Interviewer: The target is the carrier domain of tyrocidine synthase 3 from Brevibacillus parabrevis: APRNEWEAKLAAIWESVLGVEPIGVHDHFFELGGHSLKAMHVISLLQRSFQVDVPLKVLFESPTIAGLAPLVAAAR

The starting antibody Fv, numbered sequentially along its heavy (H:) and light (L:) chains, is: VH: QVQLQQPGAELVKPGASVKLSCKASGYTFTNHEMNWVKQRPGQGLEWIGNVYPKLGSINYNEKFKNKATLTVDTSSSTAYMQLSSLTSDDSAFYYCVRYTFNGFDYWGQGTLVTVSA VL: EIVMTQAAPSVPVTPGESVSISCRSSKSLLVGDDVLYLNWFLQRPGQSPQLLIYRASNRASGVPDRFSGSGSETAFTLRTSRVEAEDVGVYYCMQFKELPFTFGSGTKLELK

Computed backbone of the complex, before any changes:
Amino acid sequence: APRNEWEAKLAAIWESVLGVEPIGVHDHFFELGGHSLKAMHVISLLQRSFQVDVPLKVLFESPTIAGLAPLVAAAR
Amino acid sequence: QVQLQQPGAELVKPGASVKLSCKASGYTFTNHEMNWVKQRPGQGLEWIGNVYPKLGSINYNEKFKNKATLTVDTSSSTAYMQLSSLTSDDSAFYYCVRYTFNGFDYWGQGTLVTVSA
Amino acid sequence: EIVMTQAAPSVPVTPGESVSISCRSSKSLLVGDDVLYLNWFLQRPGQSPQLLIYRASNRASGVPDRFSGSGSETAFTLRTSRVEAEDVGVYYCMQFKELPFTFGSGTKLELK
Repeated sequence: APRNEWEAKLAAIWESVLGVEPIGVHDHFFELGGHSLKAMHVISLLQRSFQVDVPLKVLFESPTIAGLAPLVAAAR
Repeated sequence: QVQLQQPGAELVKPGASVKLSCKASGYTFTNHEMNWVKQRPGQGLEWIGNVYPKLGSINYNEKFKNKATLTVDTSSSTAYMQLSSLTSDDSAFYYCVRYTFNGFDYWGQGTLVTVSA
Repeated sequence: EIVMTQAAPSVPVTPGESVSISCRSSKSLLVGDDVLYLNWFLQRPGQSPQLLIYRASNRASGVPDRFSGSGSETAFTLRTSRVEAEDVGVYYCMQFKELPFTFGSGTKLELK
């Protein structure tokens, strides 16, 4: 379960892109059916919704909500 | 099967406003951005803006920022676009279009808005 | 904003011919290593646009295999081999790499 606002925002985006609910904050994006096209979609939705630019490679390197959330928060 | 249902036509007077609807079915409405596109009769296509229903976030083409207002009602899986201060330049077909990582995959039938004195 | 150019406003065709329609973008549509953010649509008379090709080279569901797409970062081609009567209409390219999403001006495929 999400533990803060950024984990909740990321969970909402991942749920819509992956078509999976609920998503745990330690679940692995690519194990839930993610792939590079869906990862690009997640990055685009972050940019359009929150004006946060996250490089695609960051999602590959930090493929859980728990790992990604502090990086997204810092990139504001 | 995915369907985006729009009313066929709206006749409106200059200076008035109109609210166009797009009812979605056959998919999870909140999972995909809904886009709006303008086409004047016999002319090309212009992107107006979109809404991401999951988060309520909205993006506008700067050209339409003071003309169009986009909203959604997630309980009815319906997207809306209100056009304000109508002039003859606003007479056009208006389409709703679903976005996926494949781009614009499903289009509504379009609503023909006619602005007539 | 990215400008999409379709230089030919119309292409006359005889049924059974092979046809190519070109589209250029003012900026690369490449994302990551190999994904091109370009759609092709067909708008038949009296109808809304229909997706034909997504991500430059992939046929949408239900689209006949006589349609194919190809391209590089800024130059894109839609081909149809053996044109049929139902292929007449206006073909649009669209970029979906960045906002605002933008369309080419269209190329009308007309029977001679």

Designer: Every structure and outcome here comes from a model's prediction, and none from an experiment.

Interviewer: The first trial is L:L99G, in CDR-L3, where the leucine packs against target Arg48. Would the model consider this an affinity-maturing change?

Designer: No, predicted affinity erodes sharply. Glycine makes no lasting contact with the target, probably because it has no side chain to rest against the arginine.

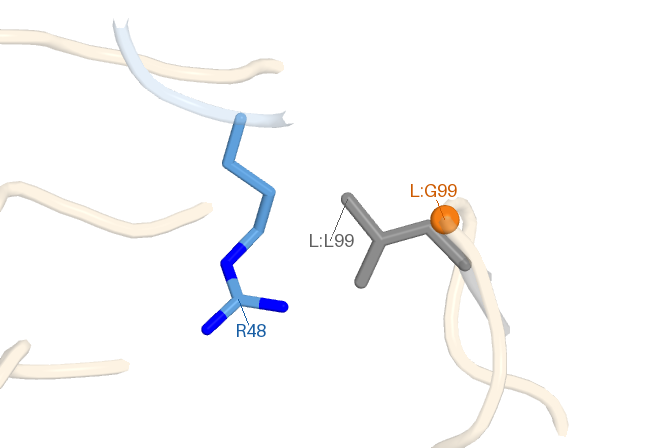
L:L99G beside target Arg48, with the old side chain gray, the new one orange and the target blue. These views use one predicted model apiece and draw its polar contacts as dashes; the discussion ignores those that don't recur across predictions.

Interviewer: L:L99D gives that same neighbor of Arg48 a negative charge. Suppose I say it would impair recognition. True?

Designer: True, predicted recognition is badly impaired, and the model cannot place the binder reliably. Pairing an acid with arginine sounds attractive, but this spot may need nonpolar contact instead.

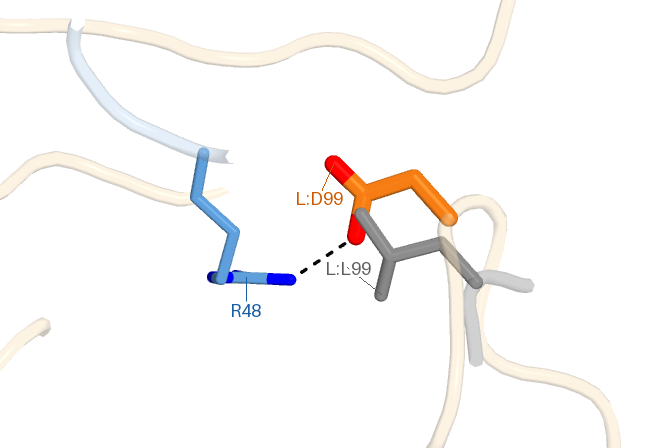
L:L99D beside target Arg48.

Interviewer: L:F101L replaces a CDR-L3 ring that only grazes target Arg48. True or false: the binder no longer binds as well as the reference, our best design so far.

Designer: True, it is predicted to bind far less well, with no dependable pose. So faint a contact hardly explains that; perhaps the ring supports the surrounding loops.

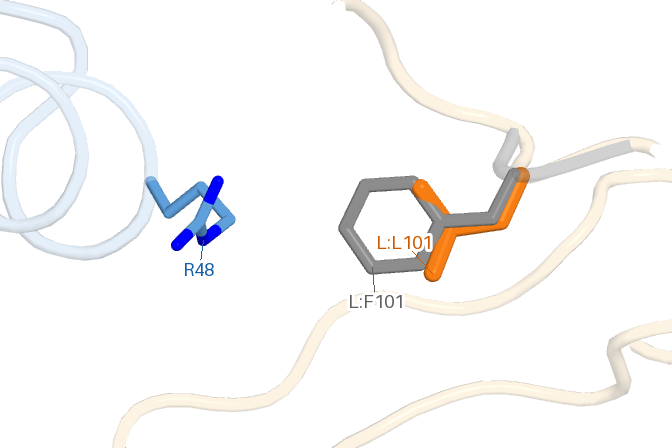
L:F101L overlaid on the reference pose, with target Arg48.

Interviewer: In CDR-L1, L:Val35 lies against target Leu37 and Met40. Could L:V35E give a tighter hold?

Designer: Yes, the predicted hold is tighter, and this becomes the reference. Glutamate touches the same two residues, so the contacts leave the gain unexplained. Its methylenes may preserve the packing while its charge stays in water.

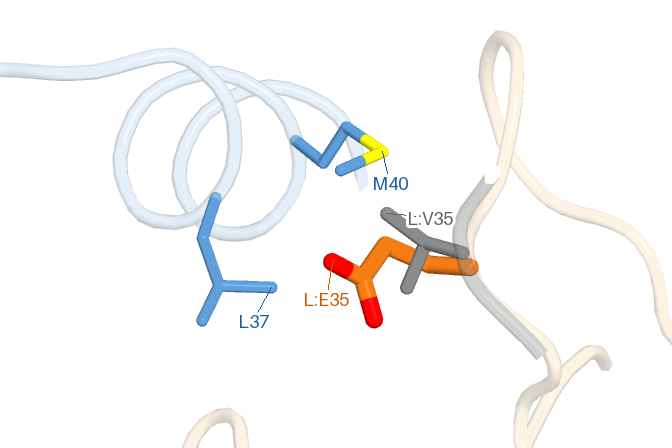
L:V35E with target Leu37 and Met40.

Interviewer: H:Ser57, in CDR-H2, packs against target Ser49 and hydrogen-bonds to it. Would H:S57T mature affinity?

Designer: Yes, computed affinity improves, and it joins L:V35E in the reference. Threonine keeps both interactions, and its extra methyl may steady the hydroxyl or fill a little space.

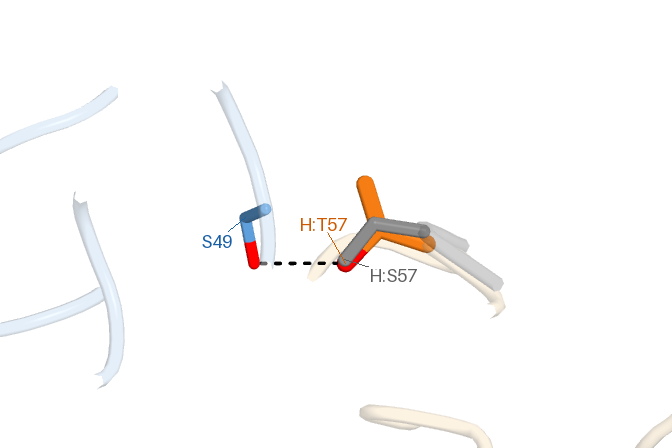
H:S57T with target Ser49.

Interviewer: H:Glu33, in CDR-H1, touches target Leu45 and Arg48 and forms a salt bridge with the arginine. Is it true that H:E33K would impair recognition?

Designer: It is: predicted recognition suffers severely, and no convincing pose emerges. Reversing the charge probably turns attraction to Arg48 into repulsion.

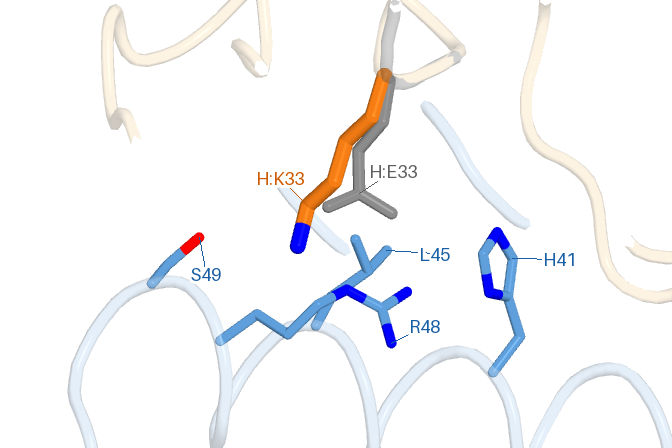
H:E33K overlaid on the reference pose, with target His41, Leu45, Arg48 and Ser49.

Interviewer: H:Asn59, in CDR-H2, packs against target Arg48 and hydrogen-bonds to its backbone. True or false: with H:N59T, binding falls short of the reference.

Designer: True, modelled binding is much weaker. Threonine keeps the backbone bond but loses the packing, suggesting that the bond alone is insufficient.

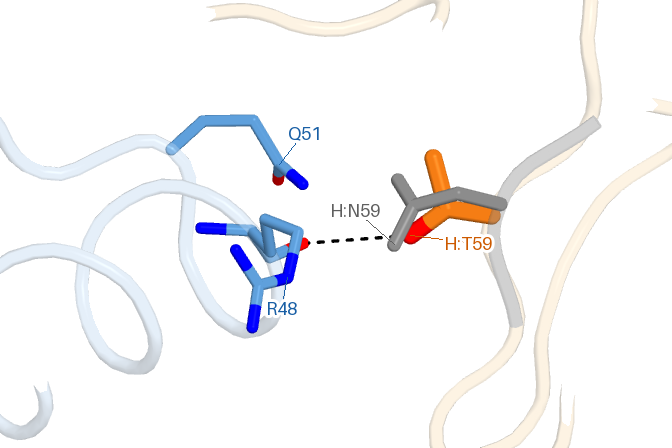
H:N59T with target Arg48 and Gln51.

Interviewer: H:Tyr52, also in CDR-H2, hydrogen-bonds to target Ser16 and packs against Ser16 and Leu45. Could H:Y52R tighten the hold?

Designer: No, the predicted hold is far looser and the binder's placement uncertain. Arginine can donate hydrogen bonds, but a flexible, charged chain probably substitutes poorly for a ring beside leucine.

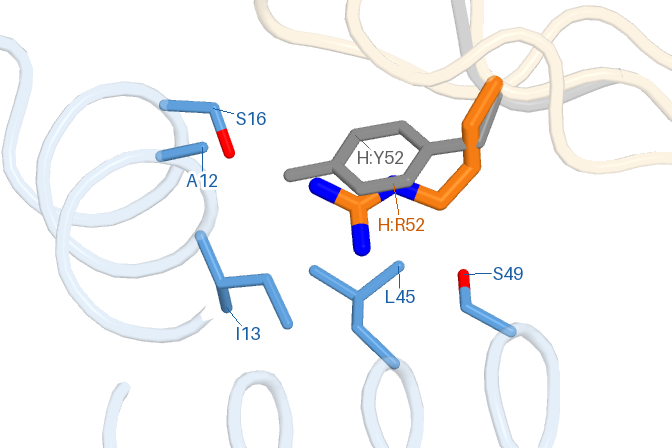
H:Y52R overlaid on the reference pose, with target Ala12, Ile13, Ser16, Leu45 and Ser49.

Interviewer: H:N59D turns the amide that packs on Arg48 and bonds to its backbone into an acid. Would that mature affinity?

Designer: No, predicted affinity drops steeply, without a trustworthy pose. Aspartate has nearly the same shape but cannot donate a hydrogen bond, which would matter if the partner is the backbone carbonyl.

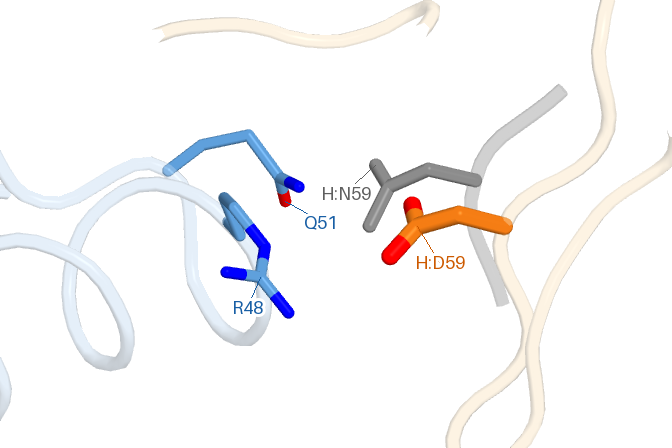
H:N59D with target Arg48 and Gln51.

Interviewer: H:Asn31, in CDR-H1, rests against target Ser16. My claim is that H:N31T would impair recognition. True?

Designer: True, recognition is predicted to be much poorer, and the model settles on no clear pose. That modest contact offers little explanation, though threonine's branching might disturb the loop.

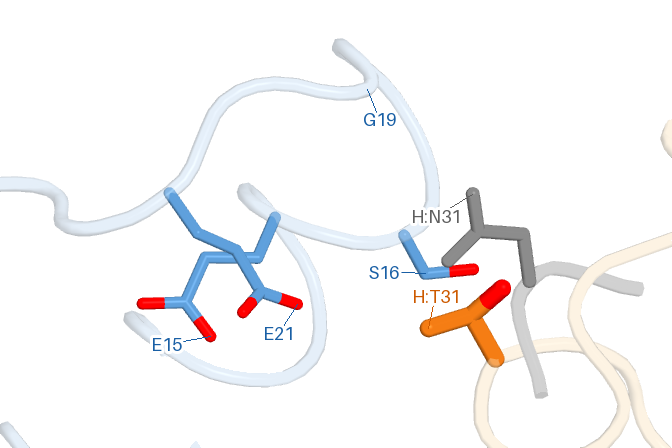
H:N31T with target Glu15, Ser16, Gly19 and Glu21.

Interviewer: L:Gly32, in CDR-L1, just brushes target Met40 and Leu56. True or false: with L:G32F, the binder no longer matches the reference.

Designer: False; it is predicted to bind about as well, and the reference keeps glycine. The ring packs against target Met40, Ile43 and Leu56, while L:Asp34 gains contact with Met40 and L:Val31 loses it. The loop seems to shift, which may offset the added hydrophobic contact.

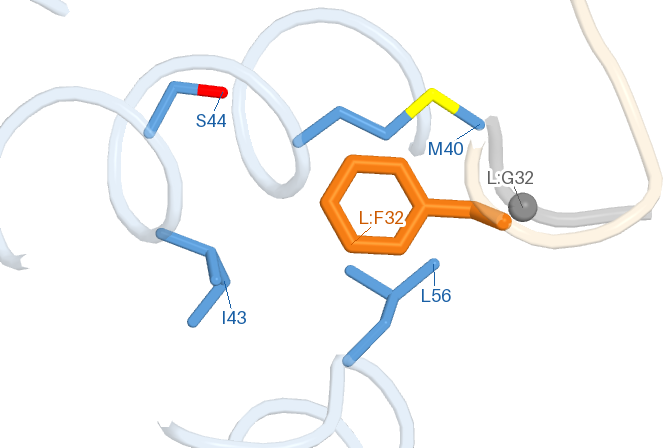
L:G32F with target Met40, Ile43, Ser44 and Leu56.

Interviewer: L:Arg55, in CDR-L2, leans on target Leu37. Could L:R55Y give a tighter hold?

Designer: No, a much looser one in the model. Tyrosine still packs against Leu37, and L:Tyr37 gains contact with target Met40, so the contacts don't account for the loss. Arginine's charge or flexibility may matter.

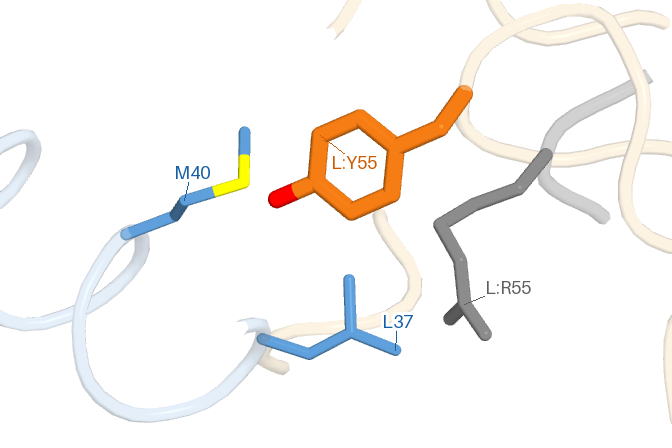
L:R55Y with target Leu37 and Met40.

Interviewer: H:T57Q replaces the threonine that touches and hydrogen-bonds to target Ser49. Is that an affinity-maturing change?

Designer: No, computed affinity erodes heavily. Glutamine touches Ser49 without the hydrogen bond. H:Tyr52 also stops packing against target Ser16, and H:Leu55 against target Ala12, so the longer side chain may push CDR-H2 out of place.

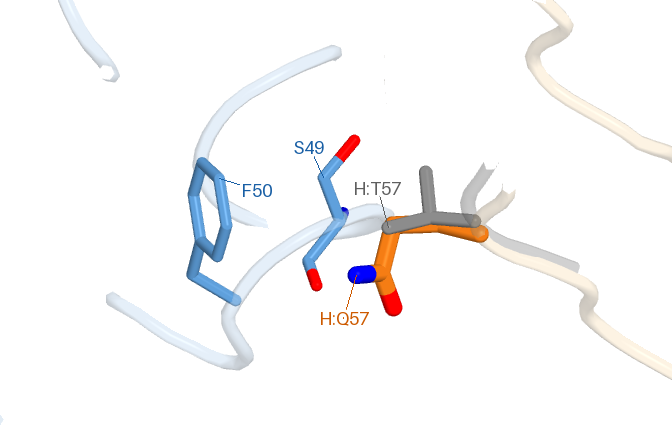
H:T57Q with target Ser49 and Phe50.

Interviewer: On the heavy chain, H:Phe101 in CDR-H3 packs against target Leu37 and His41. Say H:F101N would impair recognition. True?

Designer: Not true; predicted recognition stays roughly steady, and the reference is unchanged. Asparagine gives up Leu37 but packs against His41 and hydrogen-bonds to it, plausibly an even trade.

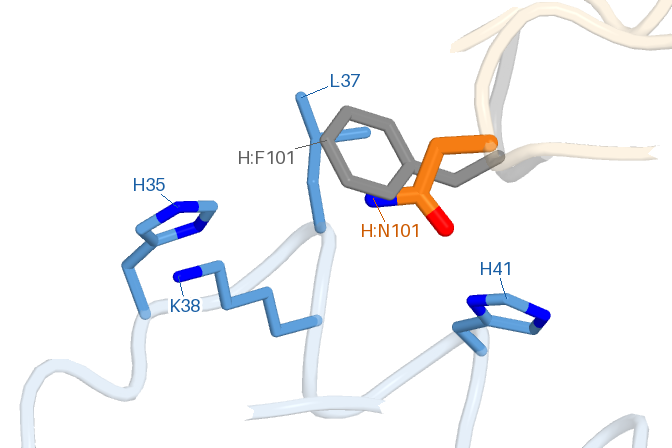
H:F101N with target His35, Leu37, Lys38 and His41.

Interviewer: L:L99E swaps the leucine against Arg48 for an acid with more reach than aspartate. True or false: it binds less well than the reference.

Designer: True, far less well by prediction, and the pose is unreliable. Both acids fare poorly, which points toward charge rather than reach. H:Glu33 already pairs with Arg48, so another carboxylate may be unwelcome.

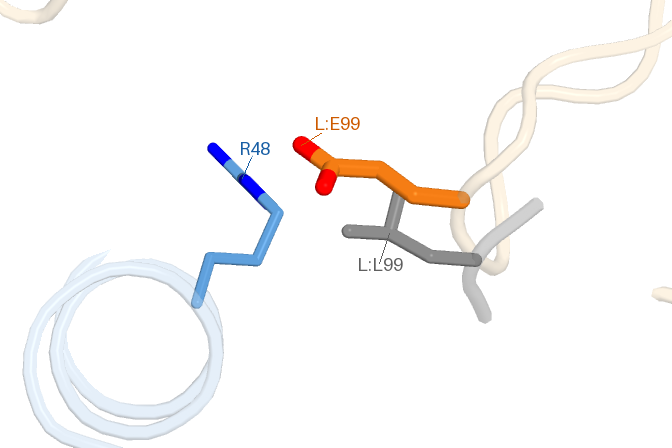
L:L99E beside target Arg48.

Interviewer: H:N59S shrinks the asparagine that packs on Arg48 and bonds to its backbone. Could that tighten the hold?

Designer: No, the expected hold is far looser. Serine scarcely reaches Arg48. Taken with threonine and aspartate, this suggests the position needs both asparagine's length and its neutral amide.

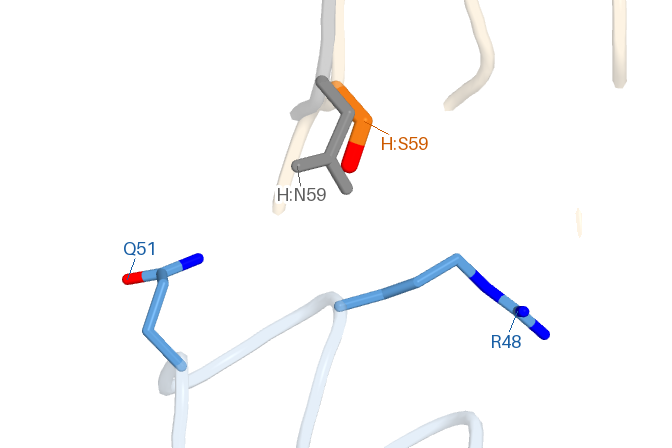
H:N59S with target Arg48 and Gln51.

Interviewer: H:Y52K replaces the tyrosine that bonds to target Ser16 and packs on Ser16 and Leu45. Would it mature affinity?

Designer: No, predicted affinity falls a long way, and the model is unsure where the binder sits. Like arginine, lysine probably lacks the flat surface this site needs and brings an unsuitable charge.

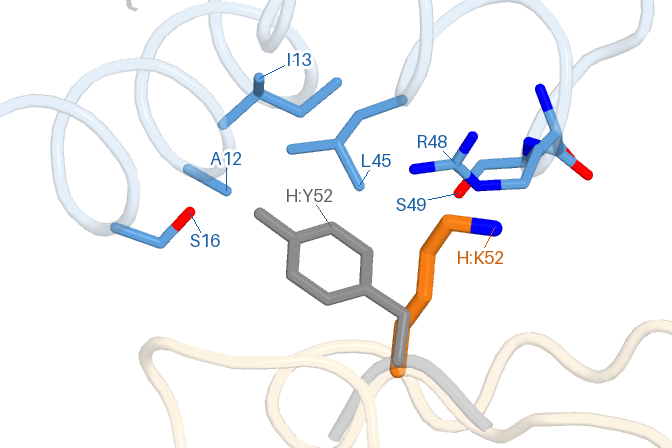
H:Y52K overlaid on the reference pose, with target Ala12, Ile13, Ser16, Leu45, Arg48 and Ser49.

Interviewer: L:L99V shortens the leucine against Arg48 by one carbon. Suppose I say it would impair recognition. True?

Designer: Not true; predicted recognition improves, and this becomes the reference. Valine still packs against Arg48. It keeps the nonpolar contact that glycine and the acids apparently cannot supply, and its compact shape may fit better than leucine's.

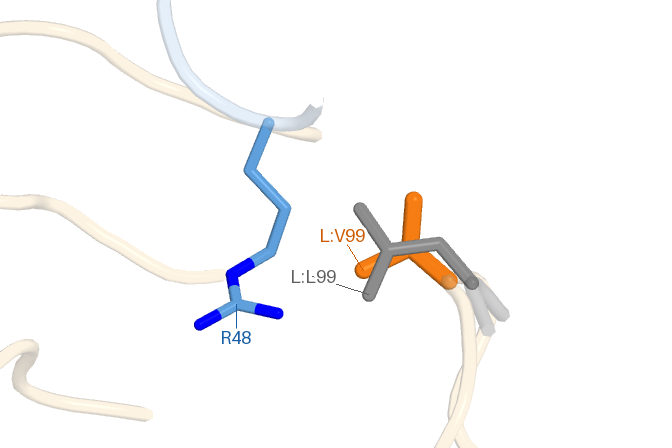
L:L99V beside target Arg48.

Interviewer: Which design comes out best overall?

Designer: The one carrying L:V35E+H:S57T+L:L99V, which has a confidently modelled interface and is predicted to bind far better than the start: VH: QVQLQQPGAELVKPGASVKLSCKASGYTFTNHEMNWVKQRPGQGLEWIGNVYPKLGTINYNEKFKNKATLTVDTSSSTAYMQLSSLTSDDSAFYYCVRYTFNGFDYWGQGTLVTVSA VL: EIVMTQAAPSVPVTPGESVSISCRSSKSLLVGDDELYLNWFLQRPGQSPQLLIYRASNRASGVPDRFSGSGSETAFTLRTSRVEAEDVGVYYCMQFKEVPFTFGSGTKLELK

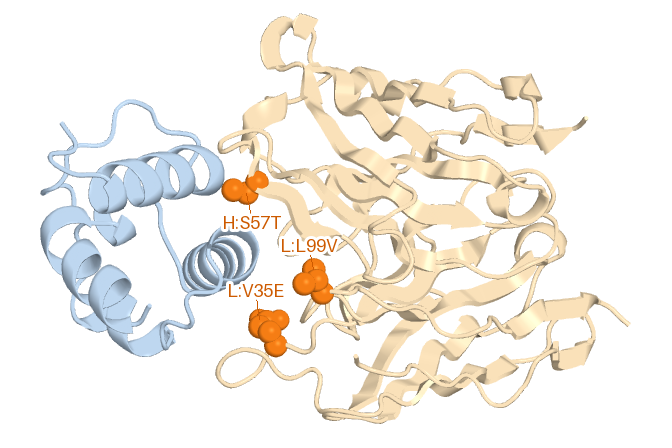
The whole final complex, with the target pale blue, the binder pale orange and the changed side chains as orange spheres.

Interviewer: What does this target want from a binder?

Designer: The predictions favor a close fit around target Arg48: an acid at H:33 for the salt bridge, asparagine at H:59 for packing and the backbone bond, a compact hydrophobic residue at L:99, and phenylalanine at L:101. They favor tyrosine at H:52 against target Ser16 and Leu45, asparagine at H:31, and a small hydroxyl side chain at H:57 for target Ser49, preferably threonine.

Around target Leu37, Met40 and His41, they favor glutamate at L:35 and arginine at L:55, while tolerating phenylalanine at L:32 or asparagine at H:101. H:Lys54, H:Leu55, H:Tyr99 and L:Val31 also contact the target, but no trial varies them.

The predictions disfavor positive charge at H:33 or H:52, acids at H:59 or L:99, glycine at L:99 and a long side chain at H:57. Neither an opposite charge nearby nor an extra contact is enough to promise a gain.